# Editing a helical minibinder against a bacterial thiamine-binding protein domain

The starting design is an 87-residue helical minibinder that lies against a mostly helical face of its target, a bacterial thiamine-binding protein domain-containing protein. All structures and binding effects described here come from computation, and none has been checked by experiment.

Target sequence: MQDRHCVADIQVVPQGPDRATTYALIDRAIDVIEGSGLHYEVGAMSTTFEGDPAQVWEVLRQVHQAALSAGAPSQLTTIRLIESADGPTMNEKTGKFR

Starting binder: MSEEAEKVLRELAEKYGAPFRLLYKFVKAIDEGNEADIQFFANVFKNHLEFVEAMIELIRAQDISEEDRETLLSALALLKELAEANQ

Here is the predicted structure of the unmutated complex.
């Protein structure tokens, strides 16, 4: 049995009729991550979060669906994901730059 | 919601983080009659009912008016009911 770690980065770009609506749809996706209980950081272009792989995959699915469920007719979603047997955590990756 | 209840939620969000920020949005959705947002925020909590139970206990412990406590606890009871229904 392996304790595996997953760091994911996700950006959603929903189709919306105007900027305010599009940003509200994006906020909805971020709310999913914020309610997940996982460690996360909201960046200017994307949100990064981490946890065990099964949890990360489920949160990614929910983040993608959040704006679509609110009625966005289409959405470009960009995901980057690294999974490893032994870290590193987000803090271990970025701590030297703080 | 009253100005006092809003202040308490903001203070709790500063201390305990995202669950109270999300609760604030849920209460605002109730106030506005925004059914889609009510369901959305309830769904966010569907796999994390322990957050809802913790928020209930924290609200019970606040030094606030009984009216404000009852308002917030009623919102949390609704949140719990809807989150359970979404499981």
């Amino acid at each position: 049995m392996q304790d595996r770690h997953c760091v994911a980065d996700i950006q959603v770009v929903p189709q919306g009729p105007d900027r305010a609506t599009t940003y509200a749809l994006i906020d909805r996706a971020i709310d999913v991550i914020e309610g997940s209980g996982l460690h996360y950081e909201v960046g200017a272009m994307s949100t990064t979060f981490e946890g065990d792989p099964a949890q990360v995959w489920e949160v990614l699915r929910q983040v993608h669906q959040a704006a679509l469920s609110a009625g966005a007719p289409s959405q470009l979603t960009t995901i980057r994901l690294i999974e490893s047997a032994d870290g590193p955590t987000m803090n271990e990756k970025t701590g030297k730059f703080r | 919601m009253s100005e006092e209840a809003e202040k308490v939620l903001r203070e709790l969000a500063e201390k305990y983080g995202a669950p109270f920020r999300l609760l604030y949005k849920f209460v605002k959705a109730i106030d506005e009659g925004n059914e889609a947002d009510i369901q959305f925020f309830a769904n966010v909590f569907k796999n994390h009912l322990e957050f809802v139970e913790a928020m209930i206990e924290l609200i019970r412990a606040q030094d606030i008016s009984e009216e404000d406590r009852e308002t917030l606890l009623s919102a949390l009871a609704l949140l719990k009911e809807l989150a359970e229904a979404n499981q």

The binder's second and third helices do most of the work. From helix 2, A18 and L22 rest on target E34 and D31, while R21 and K25 form salt bridges with those same acids. From helix 3, D37 pairs with target R28, F40 lies across R28, D31, V32 and A66, F41 touches D31, and V44 covers G35. Farther along, binder H48 and F51 meet target S36 and G37.

Each mutant is compared with the parent sequence, meaning the best design up to that point.

## R21->M

Binder R21 forms a salt bridge with target E34 and a hydrogen bond to target Y40. With methionine here, the mutant is predicted to bind worse, and it has no reliable modeled pose. Methionine is long but uncharged and cannot donate a hydrogen bond, which probably accounts for the loss.

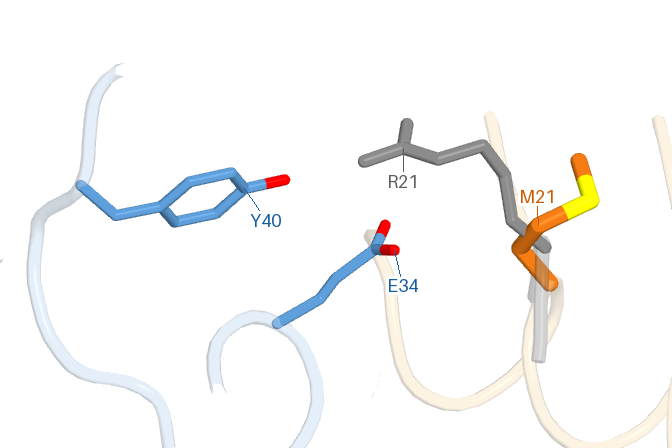
R21->M beside target E34 and Y40, with the old side chain in gray, the new one in orange and target residues in blue. Each close-up shows one of several predicted models, with close polar atoms joined by dashes; a bond that most other predictions lack is treated as absent in the text.

## R21->Q

Glutamine offers a polar replacement for the same arginine at target E34 and Y40. This edit is expected to reduce affinity, and the binder's placement is again uncertain. Taken with methionine, it suggests that the site wants arginine's charge and reach more than polarity alone.

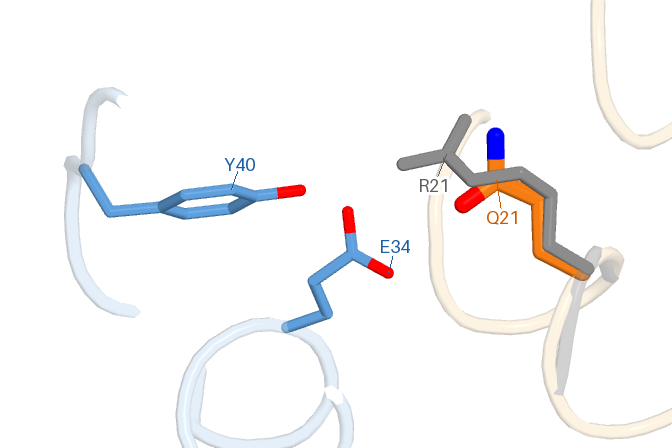
R21->Q, overlaid on the parent pose, with target E34 and Y40.

## K25->R and F41->A

Both binder residues meet target D31, K25 through a salt bridge and F41 through packing. The double mutant is predicted to bind more weakly. No dependable pose emerges, so I cannot say whether the bulkier cation, the loss of the ring or both are responsible.

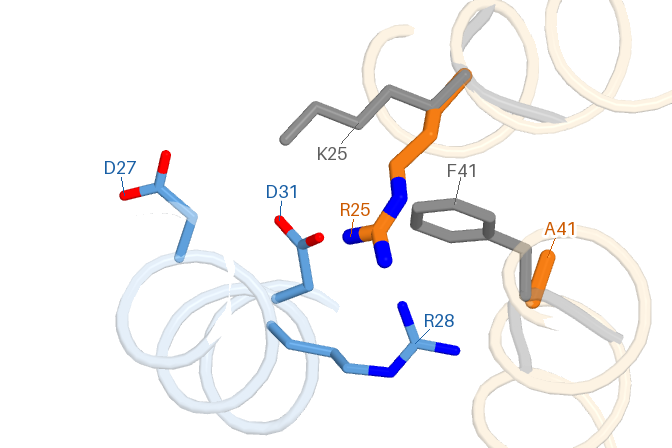
K25->R and F41->A, superposed on the parent pose, near target D27, R28 and D31.

## I30->A and F40->I

Binder I30 makes no consistent target contact, whereas F40 spreads over target R28, D31, V32 and A66. Together the edits are predicted to be deleterious, and the docking is unresolved. Isoleucine may cover that patch poorly, but trimming I30 could also loosen the binder's own fold.

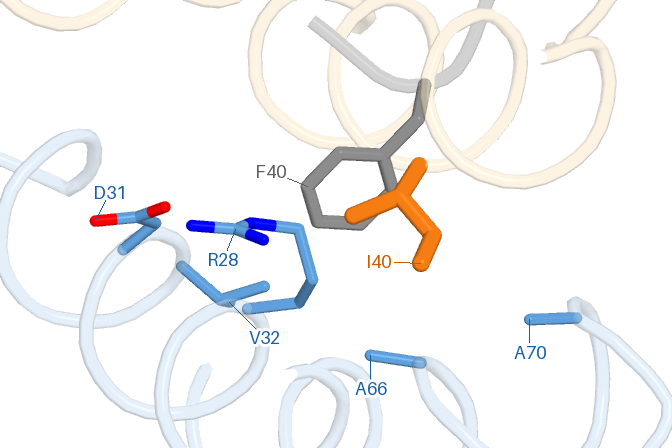
F40->I with target R28, D31, V32, A66 and A70.

## F41->L

Here the binder ring resting on target D31 becomes leucine. The edit is predicted to be neutral, although the pose is too uncertain to assign contacts. The aromatic ring seems to offer nothing special beside a carboxylate. The parent sequence keeps F41.

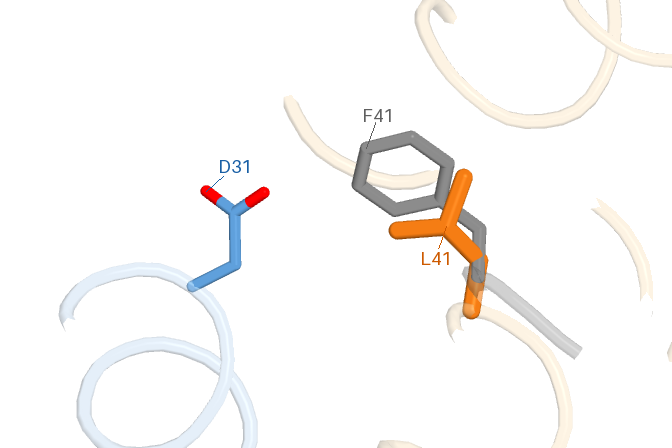
F41->L next to target D31.

## F40->W

Tryptophan enlarges the binder ring that sits on target R28, D31, V32 and A66. It is predicted to destabilize the complex. With no trustworthy pose to inspect, I can only infer that the larger ring fits awkwardly where phenylalanine lies.

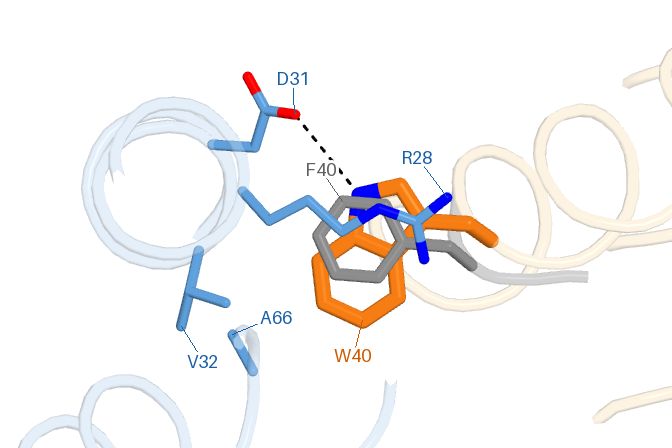
F40->W against target R28, D31, V32 and A66.

## L22->I and F40->V

Binder L22 touches target D31, and F40 covers the patch around target V32. The mutant is predicted to bind worse, with no well-defined placement. Both new residues are beta-branched, which helices tend to disfavor, and valine is much smaller than phenylalanine. Either edit could be the cause.

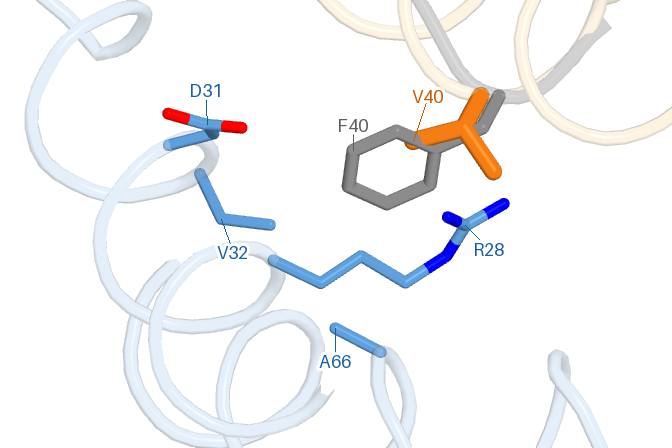
F40->V, laid onto the parent pose, with target R28, D31, V32 and A66.

## V44->I

Binder V44 sits over target G35, where the absence of a side chain leaves the helix surface open. Isoleucine is predicted to bind far better. It keeps the G35 contact and also reaches target D31 and V32, while binder F40 gives up its contact with D31. The added carbon probably fills space that valine leaves empty. This mutant becomes the parent sequence.

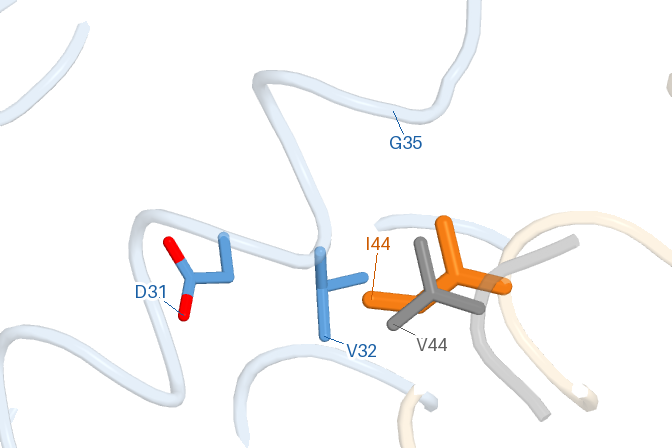
V44->I with target D31, V32 and G35.

## F40->E

In the new parent sequence, binder F40 rests on target R28, V32 and A66. Glutamate is expected to reduce affinity sharply, and the model finds no convincing pose. Although R28 might offer it a partner, a carboxylate is likely a poor substitute for a ring over nonpolar V32 and A66.

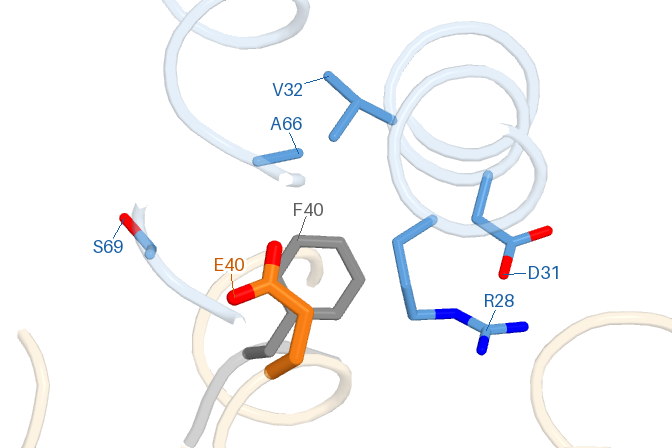
F40->E among target R28, D31, V32, A66 and S69.

## K25->R and F40->E

This mutant combines the glutamate at binder position 40 with an edit to K25, which both leans on target D31 and pairs with its charge. It is predicted to bind far more weakly and cannot be placed with confidence. F40->E alone has a large predicted cost, so we learn little about arginine except that it provides no rescue.

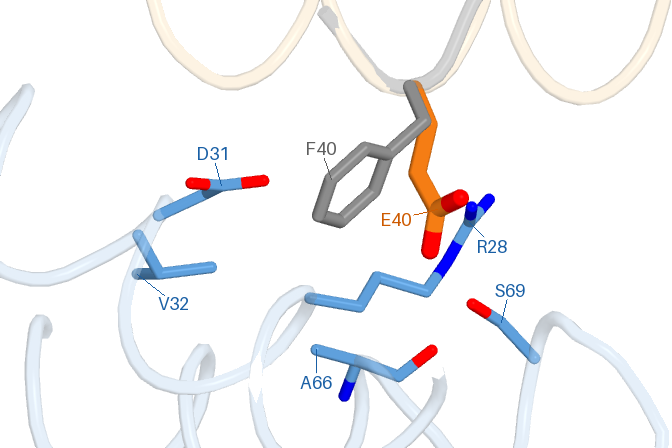
F40->E, overlaid on the parent pose, with target R28, D31, V32, A66 and S69.

## L22->F

Binder L22 lies against target D31. A phenylalanine here is predicted to destabilize the complex severely. The pose is unreliable, but a rigid ring may simply be too bulky between the two helices.

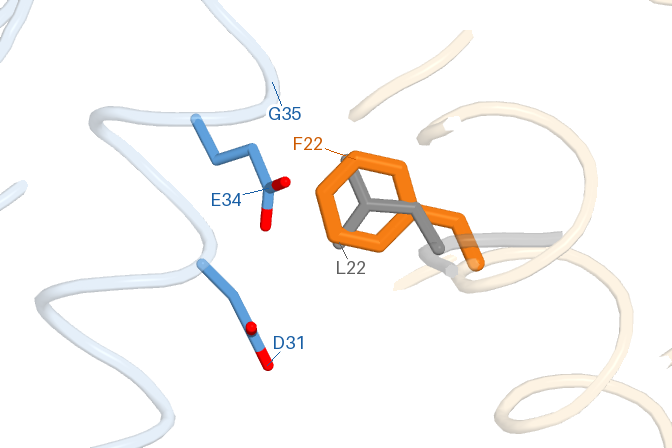
L22->F near target D31, E34 and G35.

## L22->Q and F51->I

These edits alter the binder's leucine on target D31 and its ring on target G37. The pair is predicted to be strongly deleterious, leaving the binding mode unclear. Glutamine makes one packing contact polar and isoleucine shrinks the other, and their effects cannot be separated.

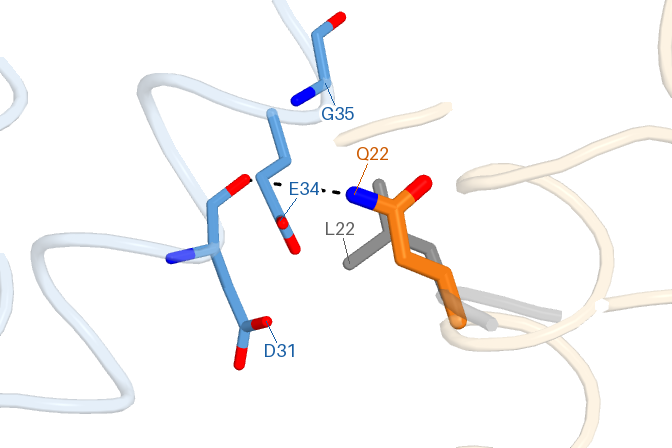
L22->Q near target D31, E34 and G35.

## H48->T

From a binder loop, H48 rests on target S36 and hydrogen-bonds to its backbone. The threonine mutant is predicted to bind much worse, without a credible pose. Threonine can form hydrogen bonds, but its hydroxyl may be held too close to its own main chain to reach the target.

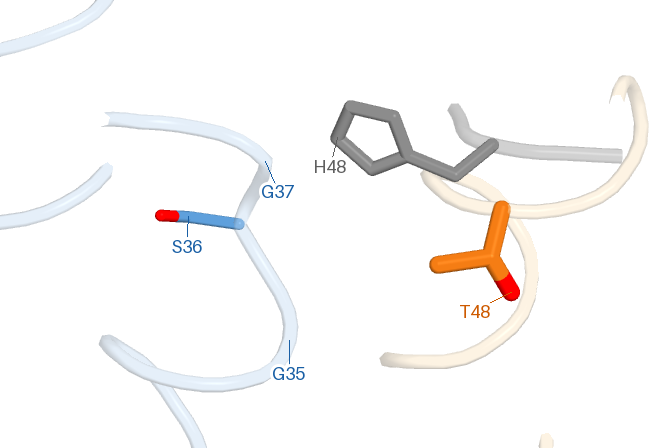
H48->T beside target G35, S36 and G37.

## F41->R

Binder F41 still rests against target D31. Arginine is expected to enhance affinity. It forms a salt bridge with D31, and that attraction apparently outweighs having the positive charge of target R28 nearby. This fits the neutral prediction for leucine, which only trades one greasy group for another. The parent sequence now carries R41 along with I44.

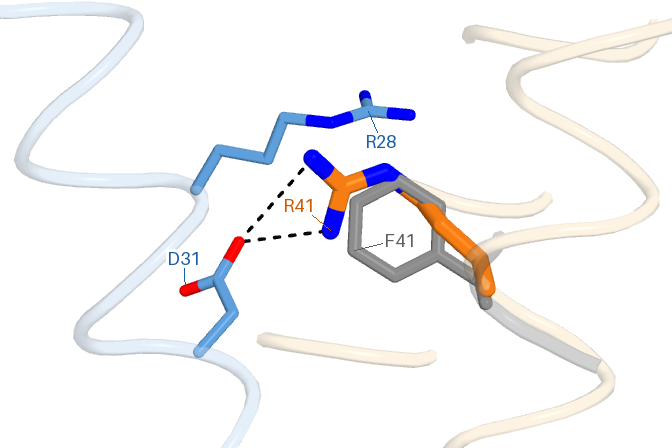
F41->R with target R28 and D31.

## A36->E and H48->N

Binder A36 only grazes target R28, while H48 hydrogen-bonds to the backbone of target S36. The double mutant is predicted to bind more tightly. Binder E36 forms a salt bridge with target R28 and a hydrogen bond to S69, and N48 hydrogen-bonds to the backbone of both target G35 and S36. Elsewhere, binder K46 gains a salt bridge with target E58. Both edits add plausible polar contacts, so neither can take the credit alone. Both enter the parent sequence.

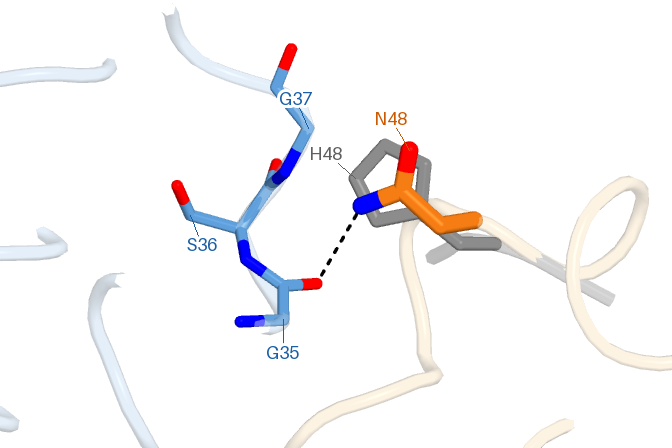
H48->N beside target G35, S36 and G37.

## N48->L

Leucine replaces the binder amide that holds the backbone of target G35 and S36. The edit is expected to reduce affinity greatly. L48 touches G35 and binder N47 comes to rest on S36, but the hydrogen bonds are gone. Binder L22 also leaves target D31, and K46 moves away from E58 and R61. Leucine resembles asparagine in shape, so the missing polar group is the likely explanation.

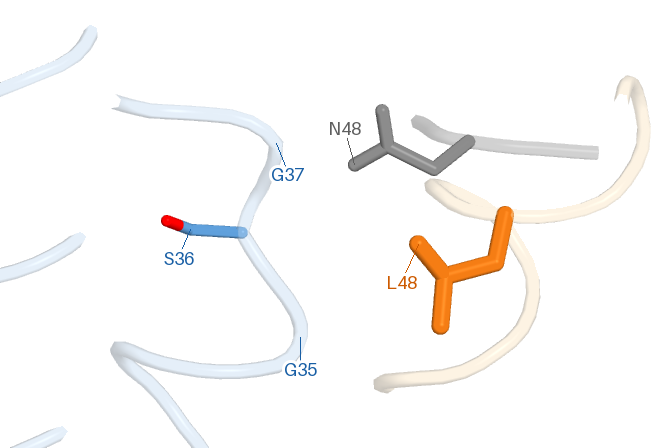
N48->L beside target G35, S36 and G37.

## I44->Y

Binder I44 fits against target D31, V32 and G35. With tyrosine, the design is predicted to bind far worse. Y44 retains V32 and G35 but loses D31, and both the binder K46 salt bridge to target E58 and the F51 contact with target G37 disappear. The ring probably overfills the site and shifts the binder.

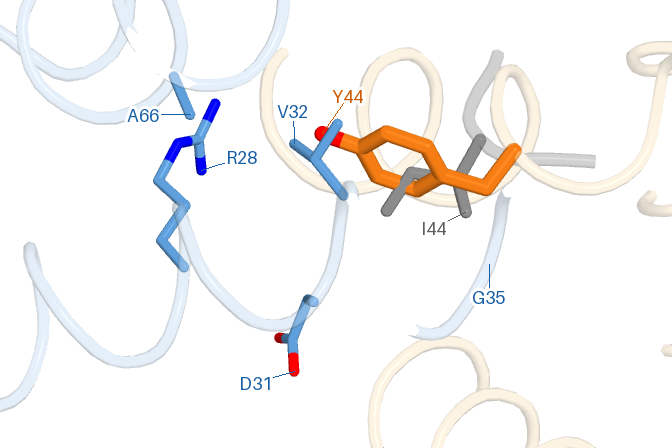
I44->Y with target R28, D31, V32, G35 and A66.

## I44->G and K46->R

One edit removes the binder side chain covering target D31, V32 and G35, and the other changes the lysine that pairs with target E58 near R61. The combination is predicted to destabilize the complex greatly, and its geometry is uncertain. I suspect glycine, which would leave a gap and weaken the helix, but K46->R is not tested alone.

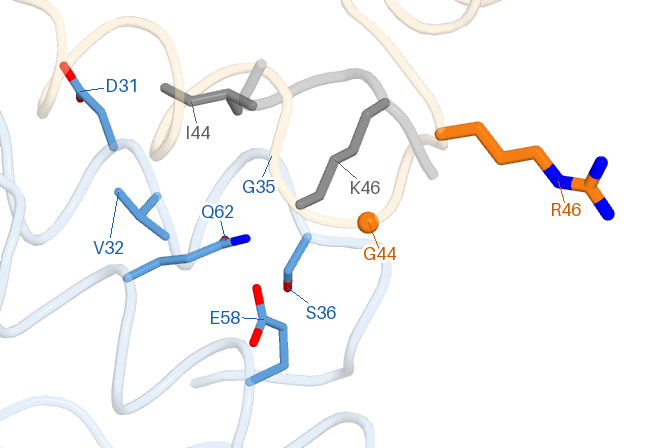
I44->G and K46->R, superposed on the parent pose, with target D31, V32, G35, S36, E58 and Q62.

## The resulting design

The best design carries A36->E, F41->R, V44->I and H48->N. It is predicted to bind far better than the starting design, and its interface is modeled with confidence.

Final binder: MSEEAEKVLRELAEKYGAPFRLLYKFVKAIDEGNEEDIQFRANIFKNNLEFVEAMIELIRAQDISEEDRETLLSALALLKELAEANQ

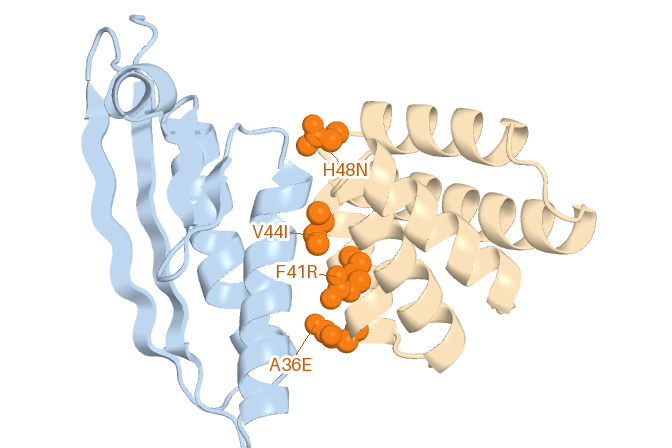
The final complex, with the target in pale blue, the binder in pale orange and side chains that differ from the start as orange spheres.

## What this target wants from a binder

The predictions favor a closely fitted nonpolar center. Binder position 44 does best with isoleucine over target V32 and G35, where valine seems too small and tyrosine too large. Position 40 favors phenylalanine on target R28, V32 and A66, and position 22 favors leucine on target D31. Larger rings at these positions, or an acid at 40, are best avoided. Binder A18 and F51 also pack on the target, though neither is tested alone.

Around that center, the models favor complementary charges: binder R21 for target E34, K25 and R41 for D31, E36 and D37 for R28, and K46 for E58. Single edits support the arginines at 21 and 41, while the others rest on modeled contacts and combined edits.

Finally, binder position 48 appears to need a polar side chain that can reach the target backbone around G35 and S36. Asparagine and histidine both do so in the models, whereas threonine and leucine are predicted to weaken binding greatly.